Interviewer: The target is calpastatin from Prevotellaceae: MNENEYNLQRFVDAQETEYATALSEIRSGGKRSHWIWYIFPQQKGLGHSYNSEYYGLDGTGEARAYLAHPLLGARLREISAALLKHKGRTTIRRLMGSQIDVLKLRTCMQLFDSISPGDIFAEVLDAFFNAKEE

The starting antibody Fv, numbered sequentially along each chain, is: VH: QVQLQQSGPELVRPGVSVKISCKGSGHTFTKYFMHWVRQSHVKSLEWIGVISSDASWTNYNQRFKGKATMTVDKSSSTAYLELARLTSEDSAIYYCSRTAGKLEKYPAYWGQGTTLTVSS VL: DIMLTQSPLSLPVSLGDQASISCRSSQGKDEDDEEITVEWYLQKPGQSPKLLIYKTSNRASGVPDRFSGSGSGTDFILKISRVEAEDLGVYYCFQSLVLPLTFGGGTKLEIK

Predicted starting complex, target first:
Amino acid sequence: MNENEYNLQRFVDAQETEYATALSEIRSGGKRSHWIWYIFPQQKGLGHSYNSEYYGLDGTGEARAYLAHPLLGARLREISAALLKHKGRTTIRRLMGSQIDVLKLRTCMQLFDSISPGDIFAEVLDAFFNAKEE
Amino acid sequence: QVQLQQSGPELVRPGVSVKISCKGSGHTFTKYFMHWVRQSHVKSLEWIGVISSDASWTNYNQRFKGKATMTVDKSSSTAYLELARLTSEDSAIYYCSRTAGKLEKYPAYWGQGTTLTVSS
Amino acid sequence: DIMLTQSPLSLPVSLGDQASISCRSSQGKDEDDEEITVEWYLQKPGQSPKLLIYKTSNRASGVPDRFSGSGSGTDFILKISRVEAEDLGVYYCFQSLVLPLTFGGGTKLEIK
Repeated sequence: MNENEYNLQRFVDAQETEYATALSEIRSGGKRSHWIWYIFPQQKGLGHSYNSEYYGLDGTGEARAYLAHPLLGARLREISAALLKHKGRTTIRRLMGSQIDVLKLRTCMQLFDSISPGDIFAEVLDAFFNAKEE
Repeated sequence: QVQLQQSGPELVRPGVSVKISCKGSGHTFTKYFMHWVRQSHVKSLEWIGVISSDASWTNYNQRFKGKATMTVDKSSSTAYLELARLTSEDSAIYYCSRTAGKLEKYPAYWGQGTTLTVSS
Repeated sequence: DIMLTQSPLSLPVSLGDQASISCRSSQGKDEDDEEITVEWYLQKPGQSPKLLIYKTSNRASGVPDRFSGSGSGTDFILKISRVEAEDLGVYYCFQSLVLPLTFGGGTKLEIK
């Protein structure tokens, strides 16, 4: 077994049933069920949750592999575009349903922006996180 | 029907290793997680760890790191628990248990248990 | 680690009684602000544990409707509306949100 290759299949498997739900929820005004870990993935951290440990990305190397994957990369861009359609119409807090999921989205977009600058991820950050709304 | 068949009871001396098997049947091509759990009179049920059915990921209870090793043989749909450097404190019933599917995290189907006796 | 504390340790009942078993979690949420949920298992003498309730309140397939689970925050309860002889054994709560996964200490349901 090639342990230095990433197990991206875990995301493909989870998304088999959950991606359509996630996309539909975002398109219709906001997240209403639990899918954040395998739709907007996070780098592995110090957390002890089962999902954080299982679905955590193994550094920027796995993030690059995730984005290069023809299904996963396309889906990440598609659902990011779905978020952007709400720009100026609602808050990211209402779209994501909880403050922790807002933070997870932010860190996910920051990670992918770092490996793909000038991509849709920067647009999401600018639309919902970098705007001056004082 | 999901069925988990474990290897038979073990009576061993201290200091040796043992490898317990857990063969699954009644399902095809379904991914899941396999848990290992031990039951002793002193500690009741203790979670040992979990391994994904494709063997790509494991997580161990810290108390069993260095003691327990989990593996999977995908070609035979068999999970294994190896216990090293056995002492009398390792005498217990060891269960395998799998999740219902790829998104569930809790044990849903249980093997019959393997009794391990480590005698002086 | 999440500690699950069950009470009582032993619950003597008469057949037909209602029974309630408590499970208390040392925390109510994981690091992702997800609420802790519990599973309930019954282990009859000489048998492996069997799943009764998952995600706090959902009955597993084939489990009679006299079993119900509830709870939120740190407090979880399994209720049996009318105890039958086949319900006797040891009940365990379990959580699968925070690693390491943990069981409660068990509650023995027995005839008084």

Designer: All the structures and outcomes here are computed predictions, not experimental measurements.

Interviewer: What is the net effect on binding of the first trial, light-chain L99N?

Designer: A predicted net loss. In CDR-L3, Leu99 rests against target Ser49, Tyr50 and Glu53 and shares a backbone hydrogen bond with His48. Asparagine hydrogen-bonds to target His48 and Glu53 but gives up the packing, which suggests that nonpolar contact is worth more here.

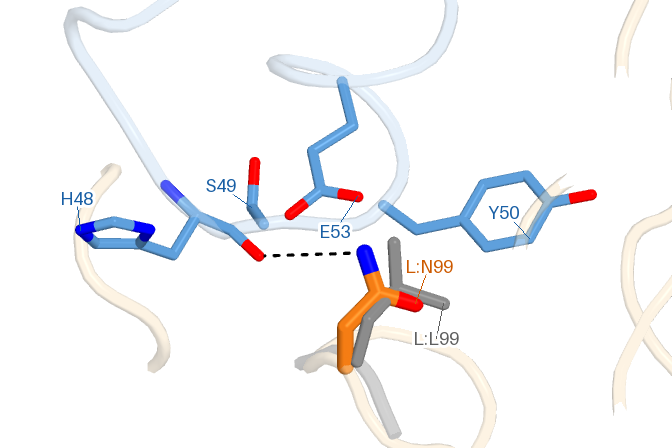
Light-chain L99N beside target His48, Ser49, Tyr50 and Glu53, with the old side chain gray, the new one orange and target residues blue. Here and below, any dashes link polar atoms that lie close in one sampled model; only those that persist from model to model count as bonds in the text.

Interviewer: Is binding diminished in the heavy-chain L103R variant?

Designer: No, it is predicted to be undiminished. This CDR-H3 leucine touches target Ala14 and Glu18. Arginine keeps the first contact and trades the second for a hydrogen bond to target Thr17, apparently an even exchange. Leucine stays.

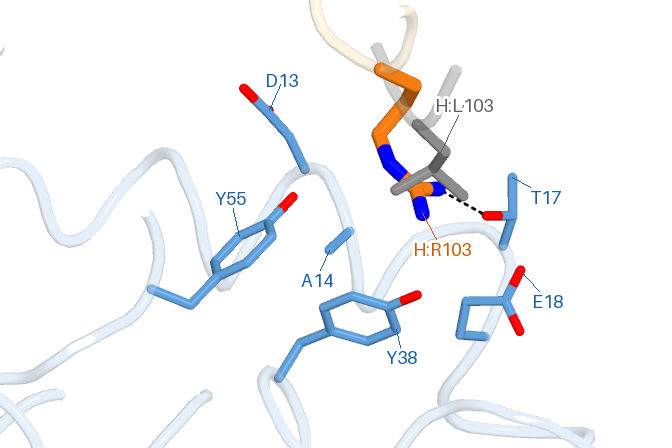
Heavy-chain L103R with target residues including Ala14, Thr17 and Glu18.

Interviewer: Briefly, what is the expected effect of light-chain L99V?

Designer: It is expected to have essentially none, so it is not kept. Valine stops packing against target Ser49 and Glu53 but retains the His48 backbone bond and, unlike asparagine, the Tyr50 contact. Covering that tyrosine may be the important part.

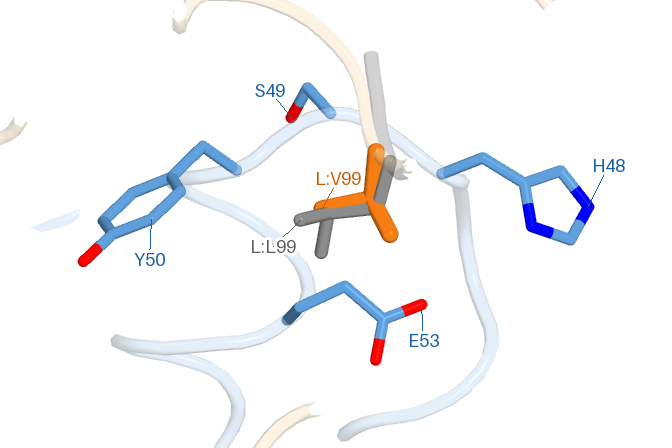
Light-chain L99V beside target His48, Ser49, Tyr50 and Glu53.

Interviewer: How does light-chain L97M affect the thermodynamic favourability of binding?

Designer: It is computed to be unaffected. This CDR-L3 position forms a backbone-to-backbone hydrogen bond with target Tyr50, which either residue can supply. Leucine remains.

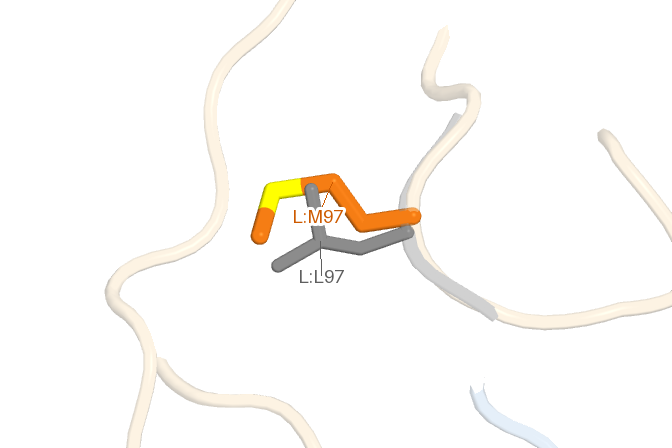
Light-chain L97M, with no target residue near enough to be drawn.

Interviewer: What does heavy-chain W57F do to recognition of the target?

Designer: Predicted recognition looks essentially the same. The CDR-H2 tryptophan lies against target Tyr50, Glu53 and Tyr54, and phenylalanine reaches all three, so a single ring seems sufficient. The running best is unchanged.

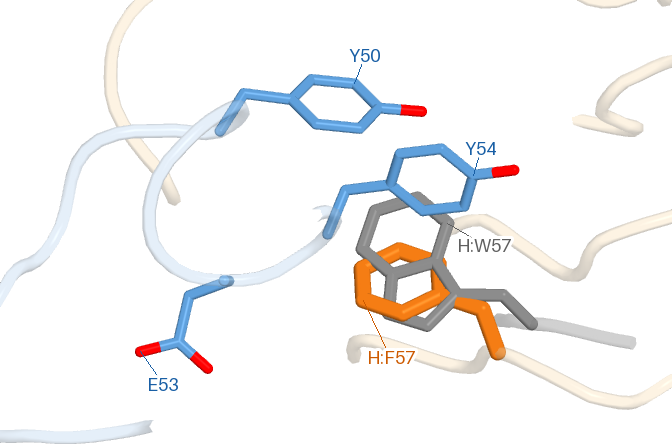
Heavy-chain W57F beside target Tyr50, Glu53 and Tyr54.

Interviewer: What is the net effect of combining heavy-chain W57V with light-chain D30T?

Designer: A large predicted loss, and both are dropped. Heavy-chain Trp57 covers target Tyr50, Glu53 and Tyr54, while light-chain Asp30 in CDR-L1 only grazes target Ser49. The variant cannot be placed reliably on the target, so its contacts are unknown. Losing the aromatic surface is a plausible cause, but neither change is isolated.

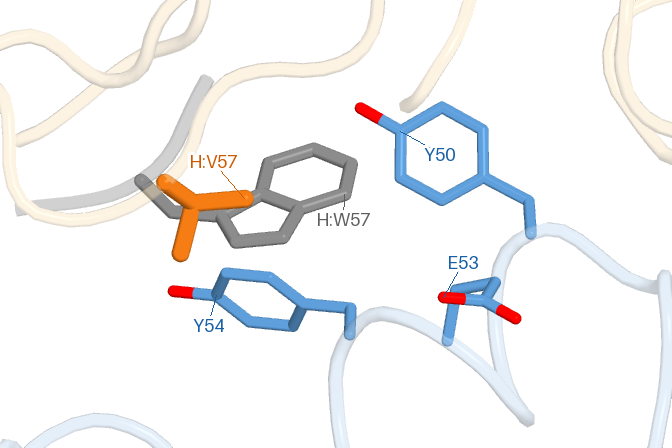
Heavy-chain W57V with target Tyr50, Glu53 and Tyr54.

Interviewer: Does light-chain L101E diminish binding?

Designer: Yes, predicted binding is diminished, so leucine stays. Both side chains contact target Tyr50 from CDR-L3. The likely cost is chemical: a carboxylate gives up favourable interactions with water when it sits against an aromatic ring.

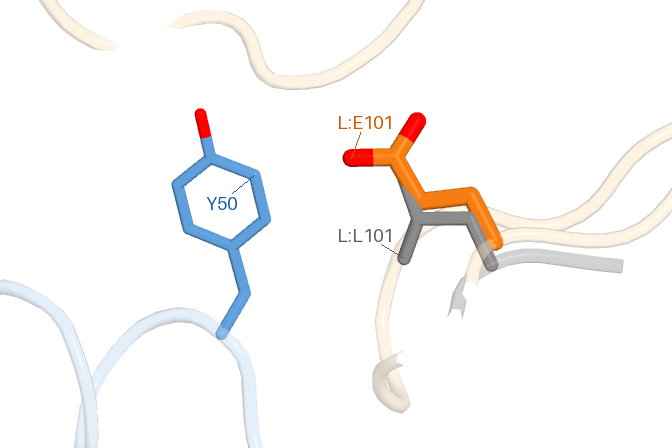
Light-chain L101E beside target Tyr50.

Interviewer: In short, what should I expect from heavy-chain K105G?

Designer: No appreciable effect on predicted binding, and it is not adopted. The CDR-H3 lysine leans on target Tyr50, which glycine hardly reaches. Light-chain Glu31 also loses hydrogen bonds to the backbone of target His48 and Ser49. The contacts don't explain why these losses are tolerated.

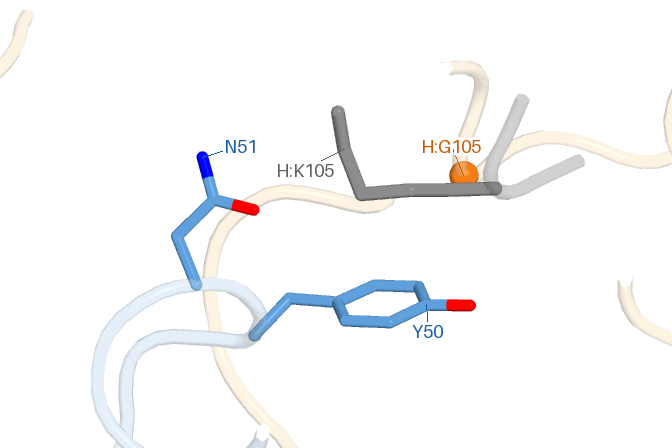
Heavy-chain K105G with target Tyr50 and Asn51.

Interviewer: How does the favourability of binding respond to heavy-chain V50I?

Designer: It is modelled as unaffected. Isoleucine turns a glancing CDR-H2 contact with target Tyr50 into proper packing, but heavy-chain Phe33 loses its own contact with that ring. The two may cancel, and valine is retained.

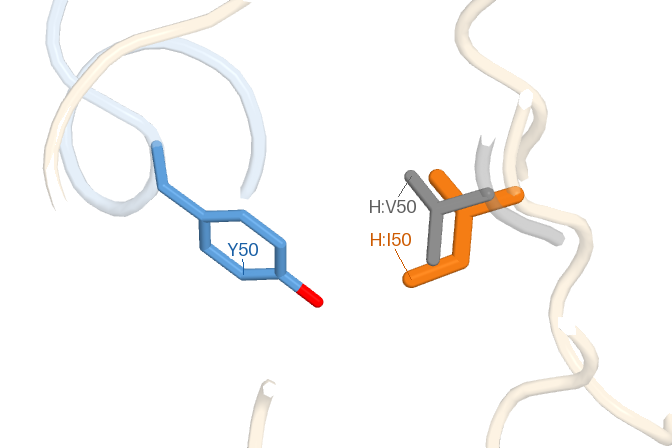
Heavy-chain V50I beside target Tyr50.

Interviewer: How well does the binder recognise the target with heavy-chain F33H?

Designer: Predicted recognition improves, and this becomes the running best. In CDR-H1, phenylalanine sits against target Tyr50 and Tyr54. Histidine preserves both contacts and adds a hydrogen bond to that Tyr50. A ring with polar nitrogens probably suits tyrosines, which offer both a flat face and a hydroxyl.

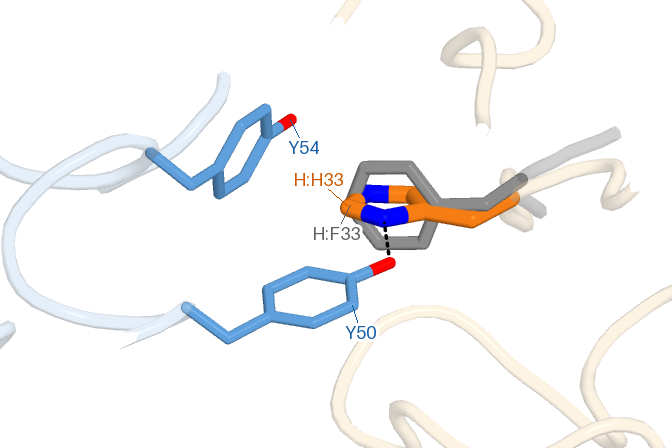
Heavy-chain F33H with target Tyr50 and Tyr54.

Interviewer: What is the net effect of adding light-chain E35P to that design?

Designer: No net effect is predicted, so it is left out. The CDR-L1 glutamate has no lasting target contact, and proline only brushes target Ile100. Neighbouring light-chain Glu34 gains a salt bridge to target Lys104 but loses packing against target Trp37, so the loop seems just to trade contacts.

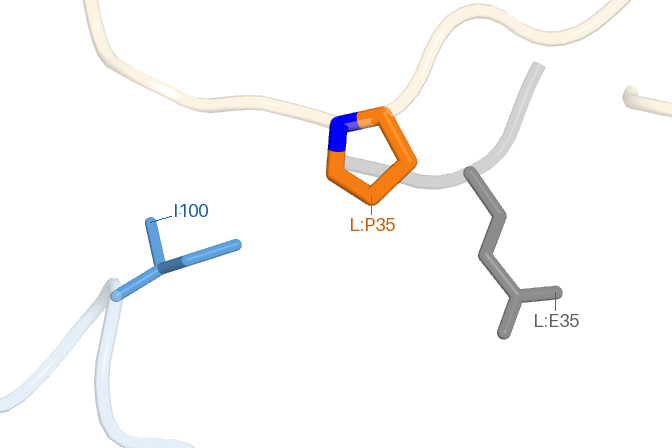
Light-chain E35P near target Ile100.

Interviewer: Is binding diminished by heavy-chain K31S/W57F?

Designer: No, it is predicted to be enhanced, and both changes join the running best. Phe57 keeps the contacts with target Tyr50, Glu53 and Tyr54. Serine in CDR-H1 gives up lysine's salt bridge to target Asp13, and heavy-chain Lys102 forms one instead. Heavy-chain Lys105 also reaches target Tyr54, and light-chain Asp32 bonds to target Ser52. W57F alone is neutral, but that trial precedes F33H and K31S is not tried alone, so neither can take the credit.

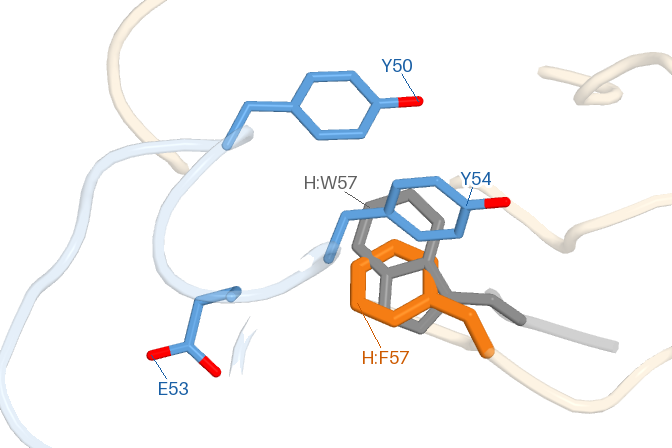
Heavy-chain W57F with target Tyr50, Glu53 and Tyr54.

Interviewer: What is the short answer on heavy-chain K105L?

Designer: It is expected to have no real effect, and lysine stays. Leucine holds on to target Tyr50 but not Tyr54. Together with the glycine trial, this suggests that the side chain contributes little.

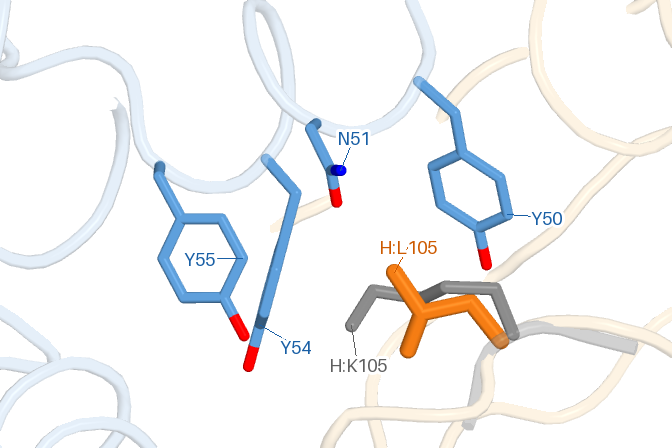
Heavy-chain K105L among target Tyr50, Asn51, Tyr54 and Tyr55.

Interviewer: What happens to the favourability of binding with light-chain D32F?

Designer: It is computed to stay about level. The CDR-L1 aspartate hydrogen-bonds to target Trp37, Ser49 and Ser52 and pairs with the charge of Lys104. Phenylalanine instead packs against all of these, plus target Leu46 and Gly47. Broader contact apparently makes up for the lost polar bonds. Aspartate is kept.

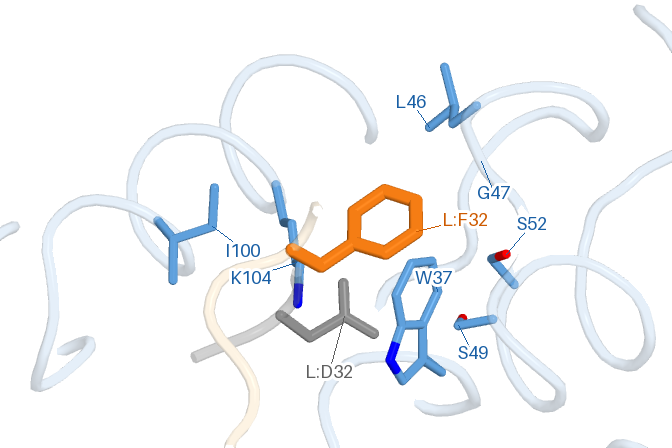
Light-chain D32F with target residues including Trp37, Ser49, Ser52 and Lys104.

Interviewer: How does light-chain L99F affect recognition?

Designer: Modelled recognition improves, and the change is carried forward. Phenylalanine keeps leucine's contacts with target Tyr50 and Glu53, though it loses Ser49 and the His48 backbone bond. Heavy-chain Asn59 gains a hydrogen bond to target Glu53, but that also appears with the neutral valine. An aromatic ring may simply fit target Tyr50 better, although the contacts alone don't establish it.

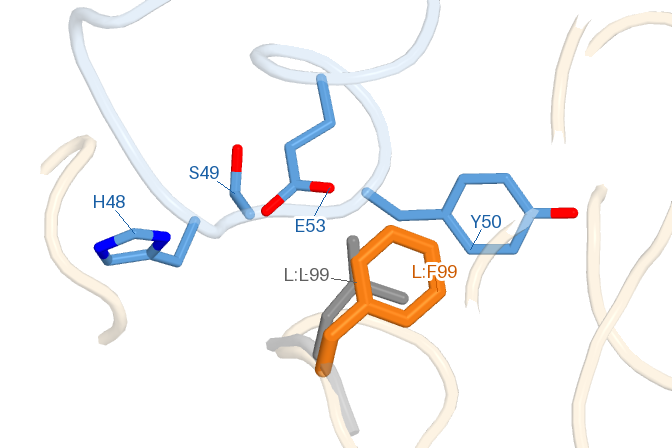
Light-chain L99F beside target His48, Ser49, Tyr50 and Glu53.

Interviewer: What is the net effect when the running best takes heavy-chain H33M?

Designer: A predicted net loss, so histidine stays. By now it both packs against and hydrogen-bonds to target Tyr50 and Tyr54. Methionine retains only the Tyr54 packing, which supports the idea that a polar ring matters here.

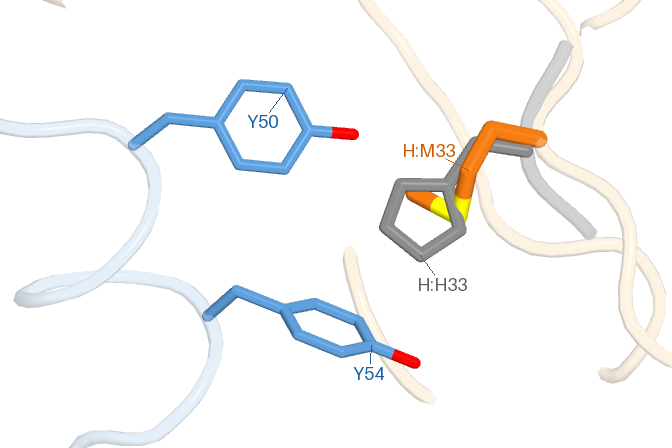
Heavy-chain H33M with target Tyr50 and Tyr54.

Interviewer: Is binding diminished in the heavy-chain S31Y variant?

Designer: No, it is predicted to be about the same, and serine remains. In the running best, this serine now hydrogen-bonds to target Asp13. Tyrosine instead bonds to and rests on target Tyr54, while heavy-chain His33 loses its bond to that residue, so the gains and losses plausibly balance.

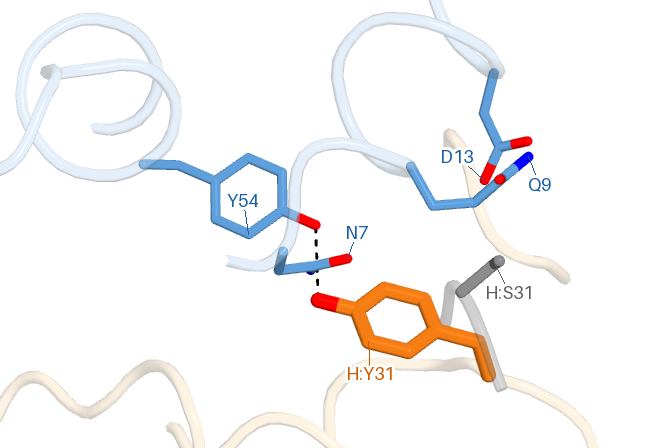
Heavy-chain S31Y with target Asn7, Gln9, Asp13 and Tyr54.

Interviewer: Which design is best overall?

Designer: The one with heavy-chain K31S/F33H/W57F and light-chain L99F. It is predicted to bind far better than the start, with a confidently modelled interface: VH: QVQLQQSGPELVRPGVSVKISCKGSGHTFTSYHMHWVRQSHVKSLEWIGVISSDASFTNYNQRFKGKATMTVDKSSSTAYLELARLTSEDSAIYYCSRTAGKLEKYPAYWGQGTTLTVSS VL: DIMLTQSPLSLPVSLGDQASISCRSSQGKDEDDEEITVEWYLQKPGQSPKLLIYKTSNRASGVPDRFSGSGSGTDFILKISRVEAEDLGVYYCFQSLVFPLTFGGGTKLEIK

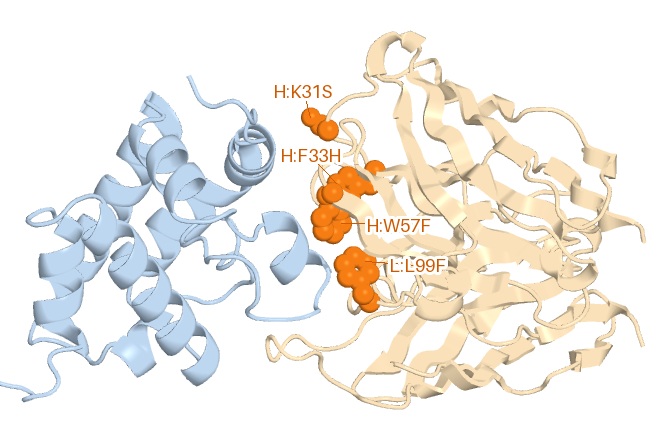
The whole final complex, with the target pale blue, the binder pale orange and the side chains that differ from the start as orange spheres.

Interviewer: What does this target want from a binder?

Designer: The predictions favour surrounding target Tyr50 and Tyr54 with rings and nonpolar side chains. That means a hydrogen-bonding ring, histidine, at heavy-chain 33, an aromatic at heavy-chain 57, phenylalanine at light-chain 99 and leucine at light-chain 101. Serine at heavy-chain 31 is favoured in combination with heavy-chain Phe57.

Around that centre, heavy-chain Lys102 pairs with target Asp13, and the acidic CDR-L1 loop engages target His34, Trp37, Ser49 and Lys104. Light-chain 32, 35 and 97 and heavy-chain 50, 103 and 105 tolerate the changes tried without a predicted gain.

The predictions argue against asparagine at light-chain 99, a negative charge at light-chain 101 and methionine at heavy-chain 33. They argue most strongly against shrinking heavy-chain 57 to valine together with light-chain D30T.